The target is a bacterial CHY-type domain-containing protein: MRIYGSTTDDATRCVHYATALDIVAIKFRCCGRYYPCYQCHAEGETHPAVRWPAAEWSERAILCGECRTELTITAYRQTTSCPACGAAFNERCGLHAHLYFEVPEPAPEPTPEPATAPPEGIRE

The starting binder is an antibody Fv with heavy and light variable domains: VH: QVQLVQSGAEVKKPGASVKVSCKASGYTFTEYFMHWVRQAPGQGLEWMGYIDPKNGKTKYNEKFKGKATMTSDTSASTAYMELSSLRSDDTAVYYCARMLDENDLAFAYWGQGTTVTVSS VL: DIVMTQSPSTLSASVGDRVTITCKASQSIAELFAWYQQKPGKAPKLLISDASSLQSGVPSRFSGSGSGTEFTLTISSLQPDDFATYFCQQSFNATRTFGQGTKLEIK

Predicted starting complex, target first:
């Protein structure tokens, strides 16, 4: 299985996210290719990312970089570690689920500055 | 055809150790974890841990840390589980098991079981 | 650990009966769930994976349903070969846990 993007190791870490817990790659709905993060996809493709609609969350679109087991989106969104090998996932990637999956948007709030807005890219 | 063939029954005294083997055939041994499951008399099934034959990494159920040691020999396509400092409550049937494939986490393939009896 | 609770512990039934066995998880486990059959002196046999996917060679009278926290195994018309003990299992995390078992006995 091929992982696209600017990977830095075989556990799917990339130049944007390289902590010990950044071990998940995501298959993008638009192209069917695995990338370590949203920004890797944006840098590597000429088409925009398309989010997975909730009706399609039974698809195996999440790859554990430690053991290469593929997970359904439904299972991934509920777990904090790989069901096959037990490797921990980065829990902070849940804050960026909206970049990959069609989740309800948070209630809109006035934002005085975008200094804490993430760059493109999310890991879960 | 995947097969898991285990070593024969063992009778041991308290304080001894035992090493159970599980010889795999019909697939590439290093591509799948080998799991161990125990069943004490009159009890249900308990997952004990796994070994990754590719690199020797293990994960143990906390209940069995210090009791069980899992190893493998890739040249013989054989997984091993050693139980140390045997007690009477280690009496059980011990199974090796493998997942169906990389997309299904259920145990589709089981060894025939190895009965370990610990009696004084 | 995720606790899997089966009911009933023992079920008496006759050939031809429809039976249902339930298993409840102590937390949501999505569909990462399996059913096994075990006969005396034999290893468990996988019947159903991913809550509802029937394994090859398993008769179609077996079916599974459920997601999240509650799961059922149904046998639509019992046959003599079906008298056995049944176990549920979660595979939501690497520390697998099994239900305590349901013994299905001939009435």
């Amino acid at each position: 299985m091929r992982i696209y993007g600017s990977t830095t190791d075989d556990a799917t870490r990339c130049v944007h996210y390289a902590t010990a817990l950044d071990i998940v790659a995501i298959k993008f709905r638009c192209c069917g290719r695995y990338y370590p993060c949203y920004q890797c996809h944006a840098e590597g493709e000429t088409h925009p990312a398309v989010r997975w609609p909730a009706a399609e969350w039974s698809e195996r679109a999440i790859l554990c970089g430690e053991c290469r087991t593929e997970l359904t989106i439904t299972a991934y969104r509920q777990t904090t570690s790989c069901p096959a090998c037990g490797a921990a996932f980065n829990e902070r990637c849940g804050l960026h689920a909206h970049l990959y999956f069609e989740v309800p948007e948070p209630a809109p709030e006035p934002t005085p500055e975008p200094a804490t807005a993430p760059p493109e890219g999310i890991r879960e | 055809q995947v097969q898991l063939v285990q070593s024969g029954a063992e009778v041991k005294k308290p304080g001894a150790s035992v090493k159970v083997s599980c010889k795999a055939s019909g697939y590439t041994f290093t591509e799948y974890f080998m799991h161990w499951v125990r069943q004490a008399p009159g009890q249900g099934l308990e997952w004990m841990g796994y070994i990754d034959p590719k690199n020797g990494k293990t994960k143990y159920n906390e209940k069995f840390k210090g009791k069980a040691t899992m190893t493998s020999d890739t040249s013989a396509s054989t997984a091993y589980m050693e139980l140390s400092s045997l007690r009477s409550d280690d009496t059980a049937v011990y199974y090796c098991a493998r997942m169906l494939d990389e997309n299904d986490l259920a145990f589709a393939y089981w060894g025939q079981g190895t009965t370990v009896t610990v009696s004084s | 650990d995720i606790v899997m609770t089966q009911s009933p512990s023992t079920l008496s039934a006759s050939v031809g009966d429809r039976v249902t066995i339930t298993c409840k998880a102590s937390q949501s486990i999505a569909e990462l769930f399996a059913w096994y059959q075990q006969k005396p002196g034999k290893a468990p046999k996988l019947l159903i994976s991913d809550a509802s996917s029937l394994q090859s060679g398993v008769p179609s009278r077996f079916s599974g349903s459920g997601s999240g926290t509650e799961f059922t195994l149904t046998i639509s018309s019992l046959q003599p070969d079906d008298f056995a003990t049944y176990f549920c299992q979660q595979s939501f995390n690497a520390t697998r846990t099994f239900g305590q078992g349901t013994k299905l006995e001939i009435k």

Numbering runs sequentially along each chain, without an antibody scheme. Binder residues are marked heavy or light; all others belong to the target. Every structure here is computed, so read each effect on binding as a prediction rather than a measurement.

The site consists largely of loops, with a strand at Arg68 to Glu70 and helical residues Ala75 and Gln78. At the start, heavy Phe33, Tyr50 and Leu105 cover the target's Pro83 to Cys85 loop, and heavy Tyr50 and light Arg96 hydrogen-bond to its backbone. Target Arg60 meets heavy Asn103 and forms a salt bridge with light Asp50. Light Ser28, Leu32 and Phe92 engage the region around the helix.

## Step 1: Heavy 103 and 105

Heavy Asn103→Ser/Leu105→Lys gives a far poorer predicted binder than the start, which remains the parent sequence, the design that receives the next swaps. Heavy Asn103 holds Arg60 through packing and a backbone hydrogen bond, while heavy Leu105 rests on Pro83 and Ala84. The variant cannot be placed reliably, but a charged lysine plausibly suits that nonpolar patch badly.

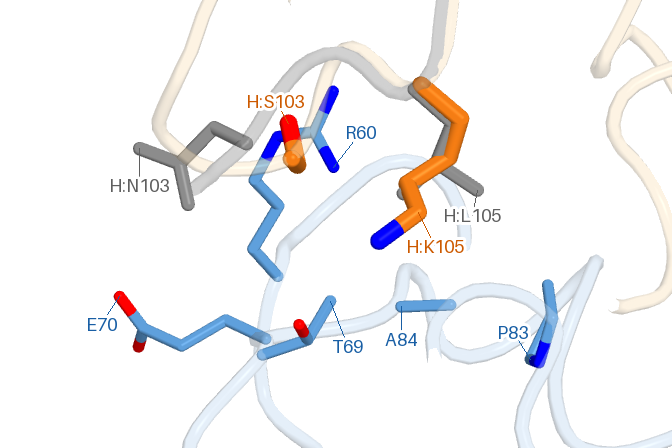
Heavy Asn103→Ser/Leu105→Lys is overlaid on the parent pose, with old side chains gray, new ones orange, and target Arg60, Glu70, Pro83 and Ala84 blue. In every panel, a dashed line is a polar contact in that particular model; a bond that most other predictions lack is treated as absent in the text.

## Step 2: Heavy 103, light 91 and 93

With heavy Asn103→Thr/light Ser91→Thr/light Asn93→Ser, predicted affinity falls steeply, and the swaps are dropped. In the parent, heavy Asn103 engages Arg60, and both light residues only graze Pro83. No dependable pose emerges, and the old contacts do not explain why such mild changes cost so much.

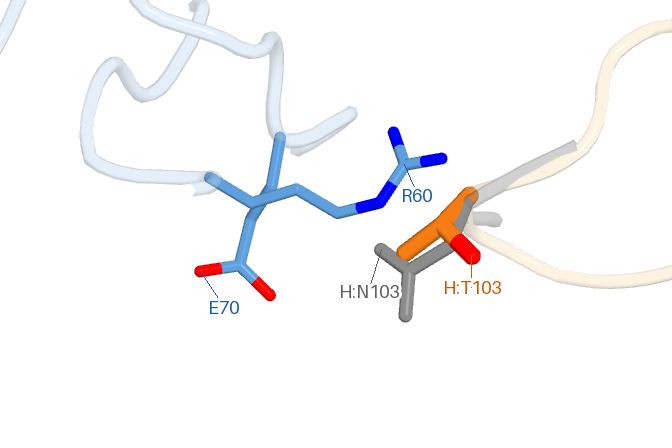
Heavy Asn103→Thr is overlaid on the parent pose beside target Arg60 and Glu70.

## Step 3: Light 28 and 93

Light Ser28→Asp/Asn93→Arg is predicted to be strongly deleterious and is not kept. Light Ser28 originally hydrogen-bonds to Gln78, and light Asn93 brushes Pro83. Both neutral groups become charged, perhaps without compensating partners, although the new arrangement is too uncertain to tell.

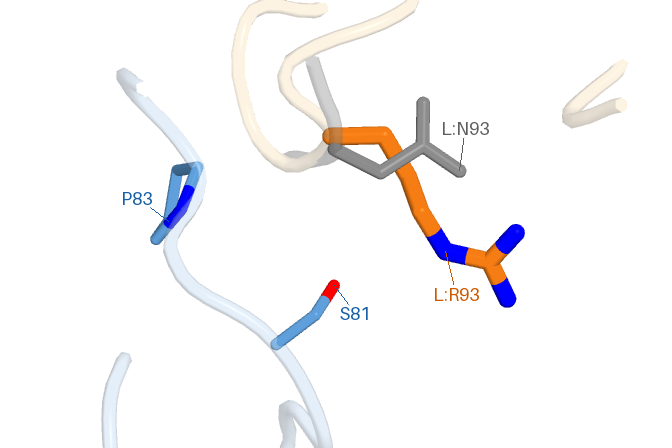
Light Asn93→Arg is superimposed on the parent pose near target Ser81 and Pro83.

## Step 4: Heavy 33 and light 31

Heavy Phe33→Trp/light Glu31→Tyr is predicted to diminish binding greatly, so the parent sequence stands. Heavy Phe33 lies against Cys85, whereas light Glu31 scarcely reaches Thr74. The larger side chains may crowd the interface, but there is no trustworthy pose to confirm this.

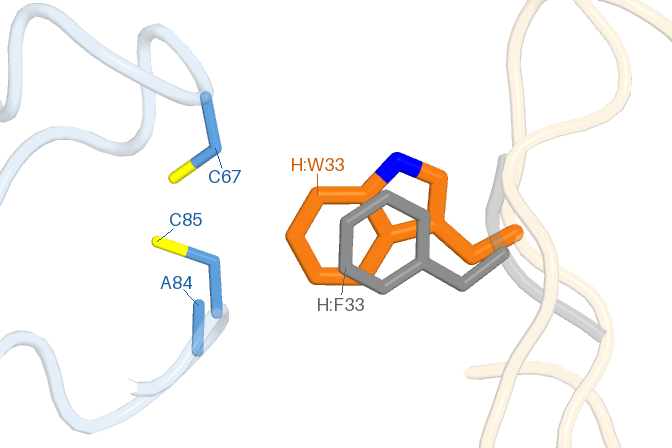
Heavy Phe33→Trp is shown with target Cys67, Ala84 and Cys85.

## Step 5: Light 91 and 94

After light Ser91→Asp/Ala94→Lys, predicted affinity falls sharply, and the pair is discarded. Light Ser91 sits at the edge of Pro83, and light Ala94 skims the loop from Cys82 to Gly86. The new contacts are unresolved; one reading is that positions so near the loop have little tolerance for added bulk or charge.

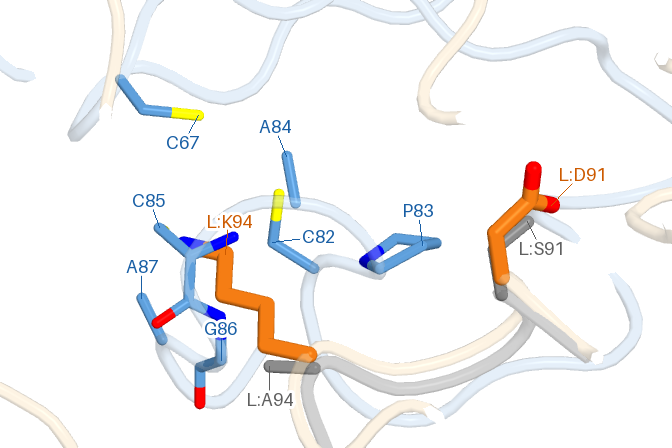
Light Ser91→Asp/Ala94→Lys is overlaid on the parent pose with target Cys67 and Cys82 through Ala87.

## Step 6: Heavy 57, light 91 and 92

The heavy Lys57→Ser/light Ser91→Arg/light Phe92→Ile variant is a much poorer predicted binder and is set aside. Heavy Lys57 has no stable target contact, but light Phe92 covers Gln78 and Thr79. Losing that ring, or forcing arginine in beside Pro83, could be responsible. The variant has no reliable placement that would help decide.

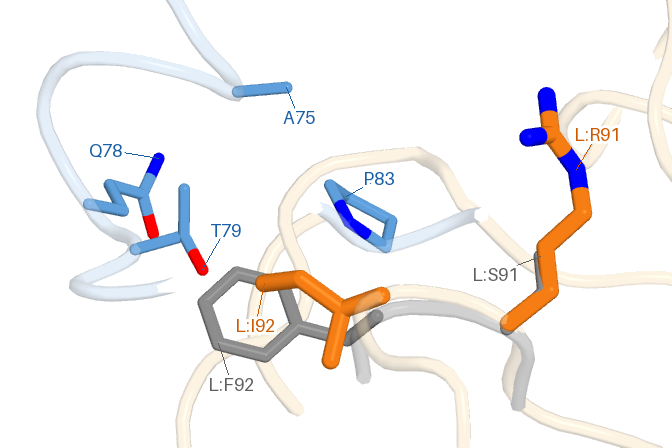
Light Ser91→Arg/Phe92→Ile is superimposed on the parent pose with target Ala75, Gln78, Thr79 and Pro83.

## Step 7: Light 30 and 91

Light Ala30→His/Ser91→Tyr is predicted to be highly deleterious, leaving the parent sequence unchanged. Light Ala30 makes only glancing contact with Thr74, Ala75 and Gln78, as light Ser91 does with Pro83. Rings may be too large for these spaces, though the resulting pose is uncertain.

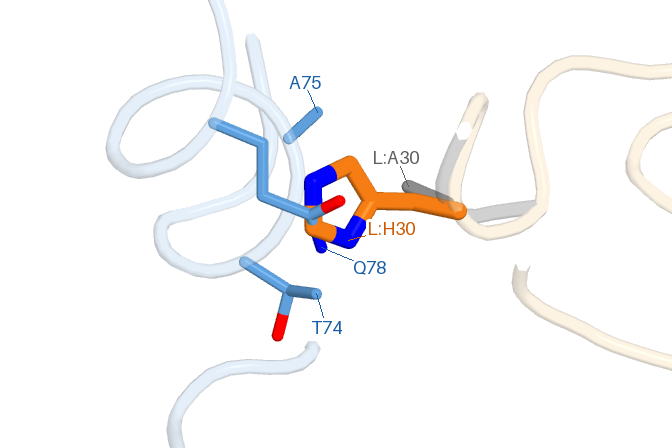
Light Ala30→His is overlaid on the parent pose near target Thr74, Ala75 and Gln78.

## Step 8: Heavy 52 and 55

Heavy Asp52→Tyr/Asn55→Arg is predicted to boost binding, and the variant becomes the parent sequence. Neither original residue contacts the target consistently. Now heavy Tyr52 lies against Cys67, and heavy Arg55 forms a salt bridge with Glu66.

Elsewhere, heavy Phe33 gains packing against Cys67 and Ala84, and heavy Asn103 hydrogen-bonds to the Glu70 backbone, while light Arg96 loses its bond to Pro83. The longer side chains seem to help by reaching unused surface with matching chemistry, though neither swap can be credited alone.

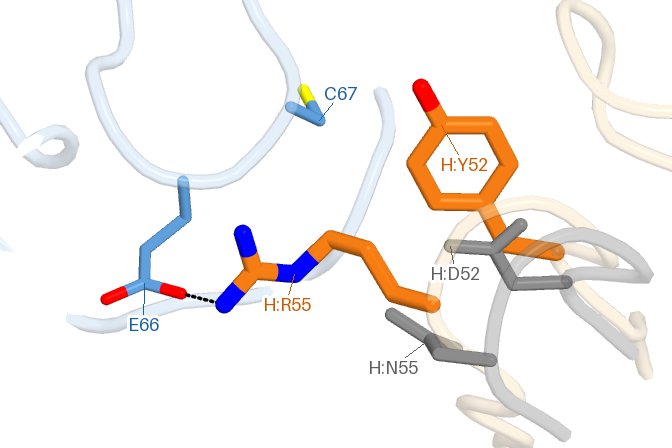
Heavy Asp52→Tyr/Asn55→Arg is shown with target Glu66 and Cys67.

## Step 9: Heavy 33 and light 30

With heavy Phe33→Pro/light Ala30→Val, predicted affinity falls far below that of the new parent sequence, which is retained. Heavy Phe33 spans Cys67, Ala84 and Cys85, while light Ala30 only skirts the helix. Proline removes the aromatic ring and constrains the backbone, making it a reasonable suspect, but the variant yields no credible pose.

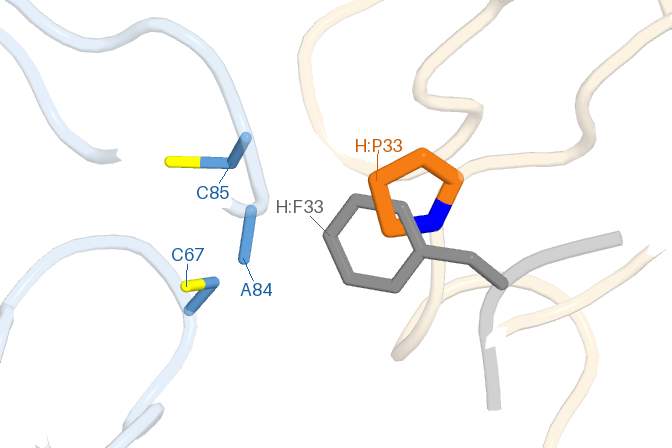
Heavy Phe33→Pro appears beside target Cys67, Ala84 and Cys85.

## Step 10: Heavy 33 and 102, light 93

Heavy Phe33→Leu/heavy Glu102→Phe/light Asn93→Ser makes a better predicted binder, and all three swaps carry forward. Heavy Leu33 keeps only the Cys85 packing, and light Ser93 grazes Pro83 as asparagine did. Heavy Glu102 had a backbone hydrogen bond to Thr69; the phenylalanine instead leans on Arg68 and pairs backbone to backbone with Glu70. An aromatic ring can lie favorably along arginine, which may contribute.

Heavy Arg55 also gains a hydrogen bond to the Gly65 backbone and packing against Glu66, and heavy Met99 meets Ala84. Heavy Asn103 loses its Glu70 contacts.

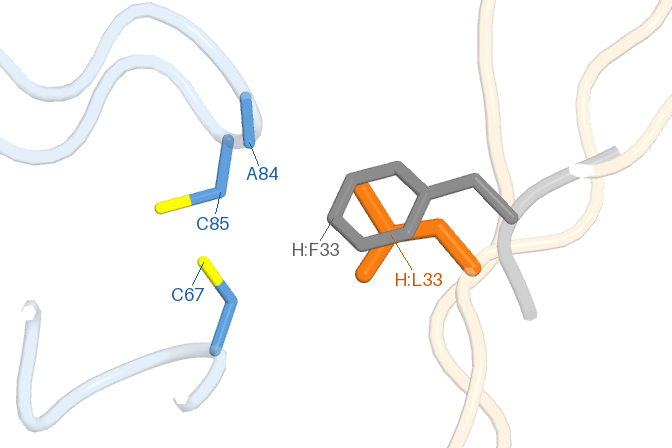
Heavy Phe33→Leu is drawn with target Cys67, Ala84 and Cys85.

## Step 11: Heavy 59 and 102, light 92

Heavy Lys59→Leu/heavy Phe102→Tyr/light Phe92→Thr is predicted to diminish binding severely and is dropped. Heavy 59 stays marginal at Cys85, and heavy Tyr102 preserves the Arg68 and Glu70 contacts. Light Thr92, however, merely brushes Thr79 and Pro83 where phenylalanine covered Gln78 and Thr79. That lost packing is the likeliest cause, despite new packing between light Ala30 and target Ala75.

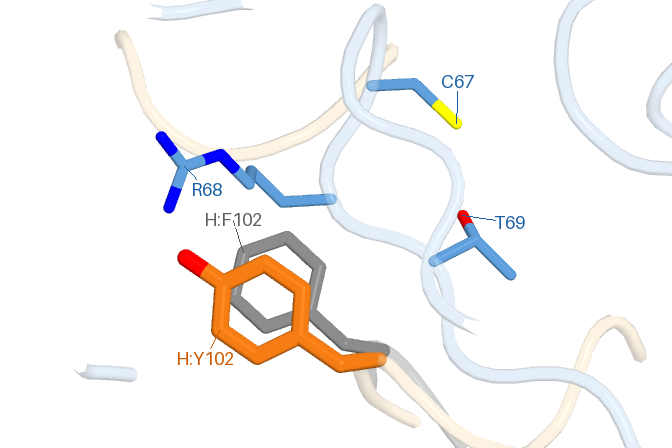
Heavy Phe102→Tyr is shown with target Cys67, Arg68 and Thr69.

## Step 12: Light 28 and 96

Light Ser28→Ala/Arg96→Pro produces a far poorer predicted binder, so neither swap is kept. In this parent, light Ser28 only grazes Gln78, and alanine does likewise. Proline loses the faint contacts of light Arg96 with Pro83 and Ala84, and light Ala94 stops packing against Cys85. These losses look small for so large an effect; proline may also distort the binder loop.

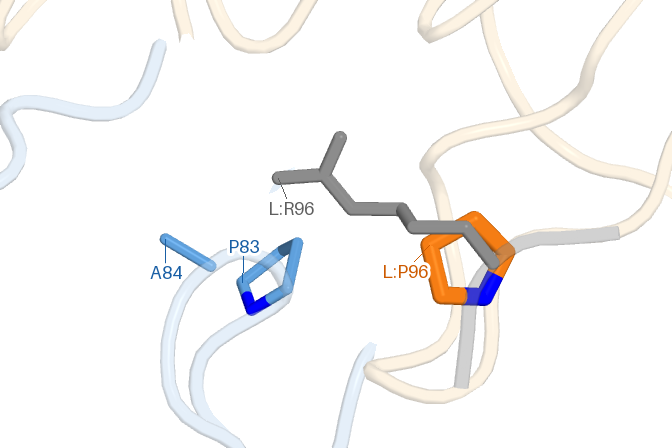
Light Arg96→Pro appears with target Pro83 and Ala84.

## Step 13: Heavy 103 and light 30

Heavy Asn103→Thr/light Ala30→Val is predicted to be beneficial and enters the parent sequence. Heavy Thr103 retains the backbone hydrogen bond and packing with Arg60 and adds packing against Glu70. Light Val30 rests on Gln78, which alanine hardly reached. These compact, branched side chains apparently outweigh the lost packing of heavy Leu105 on Pro83 and light Leu32 on Ala75.

Both swaps occurred in much poorer predicted binders, in steps 2 and 9, with different companions and parents. A combination's result is therefore no verdict on each member.

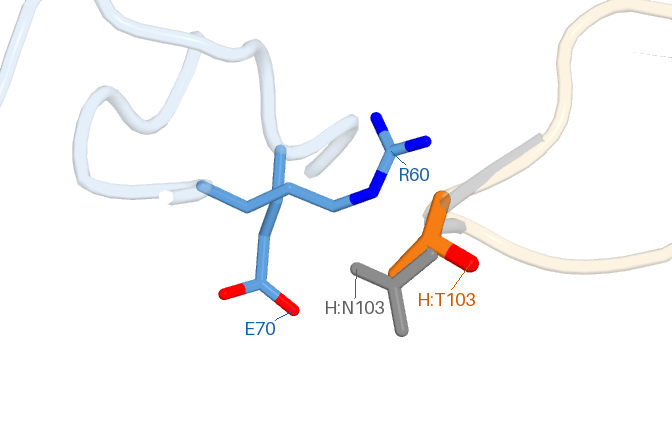
Heavy Asn103→Thr is drawn beside target Arg60 and Glu70.

## Step 14: Heavy 50 and 103

With heavy Tyr50→Gln/Thr103→Asp, predicted affinity falls, and the parent sequence stays. Heavy Gln50 hydrogen-bonds to the backbone of Ala84 and Cys85 but lacks tyrosine's packing on Cys85. Heavy Asp103 keeps the backbone bond to Arg60 yet loses packing against Arg60 and Glu70, whose negative charge may repel it.

Light Ala94 also loses its Cys85 packing and light Arg96 its bond to the Pro83 backbone. New packing by heavy Leu33 on Ala84 and light Val30 on Ala75 seems not to compensate.

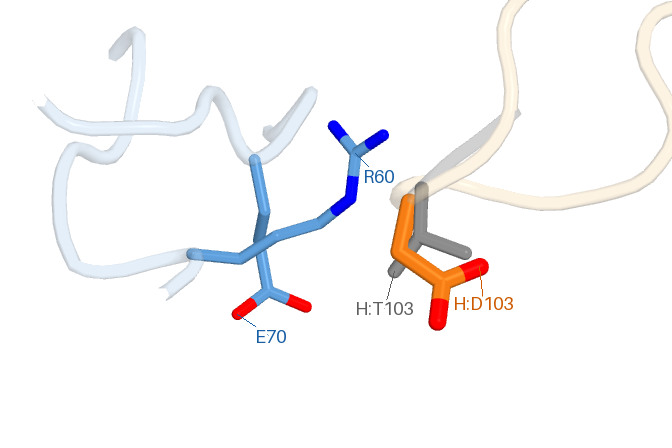
Heavy Thr103→Asp is shown with target Arg60 and Glu70.

## What the target wants

The best design comes from step 13 and is a far better predicted binder than the start. It carries heavy Phe33→Leu/Asp52→Tyr/Asn55→Arg/Glu102→Phe/Asn103→Thr and light Ala30→Val/Asn93→Ser, and its interface is modeled with confidence.

Its sequence is: VH: QVQLVQSGAEVKKPGASVKVSCKASGYTFTEYLMHWVRQAPGQGLEWMGYIYPKRGKTKYNEKFKGKATMTSDTSASTAYMELSSLRSDDTAVYYCARMLDFTDLAFAYWGQGTTVTVSS VL: DIVMTQSPSTLSASVGDRVTITCKASQSIVELFAWYQQKPGKAPKLLISDASSLQSGVPSRFSGSGSGTEFTLTISSLQPDDFATYFCQQSFSATRTFGQGTKLEIK

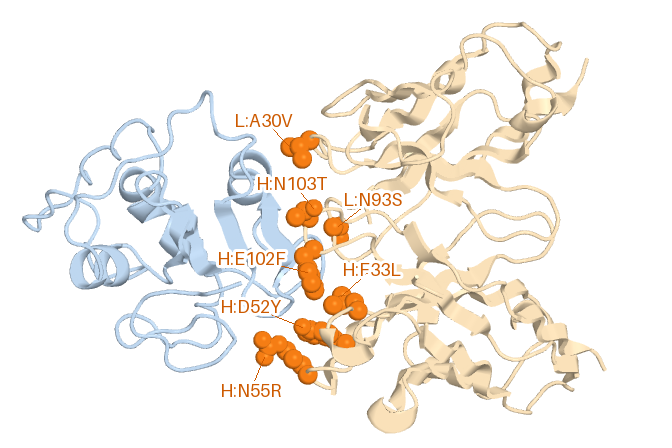
The final complex shows the target in pale blue and the binder in pale orange, with changed side chains as orange spheres.

The predictions favor nonpolar cover over the target's Pro83 to Cys85 loop, supplied by heavy Leu33, Tyr50, Met99 and Leu105 and light Leu32 and Ala94. Heavy Tyr50 and light Ala94 and Arg96 add hydrogen bonds to that loop's backbone. Aromatic rings suit heavy 52 against Cys67, heavy 102 against Arg68, and light 92 against Gln78 and Thr79. Small branched residues suit heavy 103 and light 30. Charges are favored where they have partners: heavy Arg55 with Asp10 and Glu66, and light Asp50 with Arg60. Heavy Lys54 remains near the like-charged Arg68, an untested liability.

Because swaps always came in groups, the cautions are tentative. The predictions argue against proline at heavy 33 or light 96, lysine at heavy 105 or light 94, aspartate at heavy 103, and removing the rings at heavy 50 or light 92. They also favor keeping light Ser91, since every variant that replaces it is a far poorer predicted binder.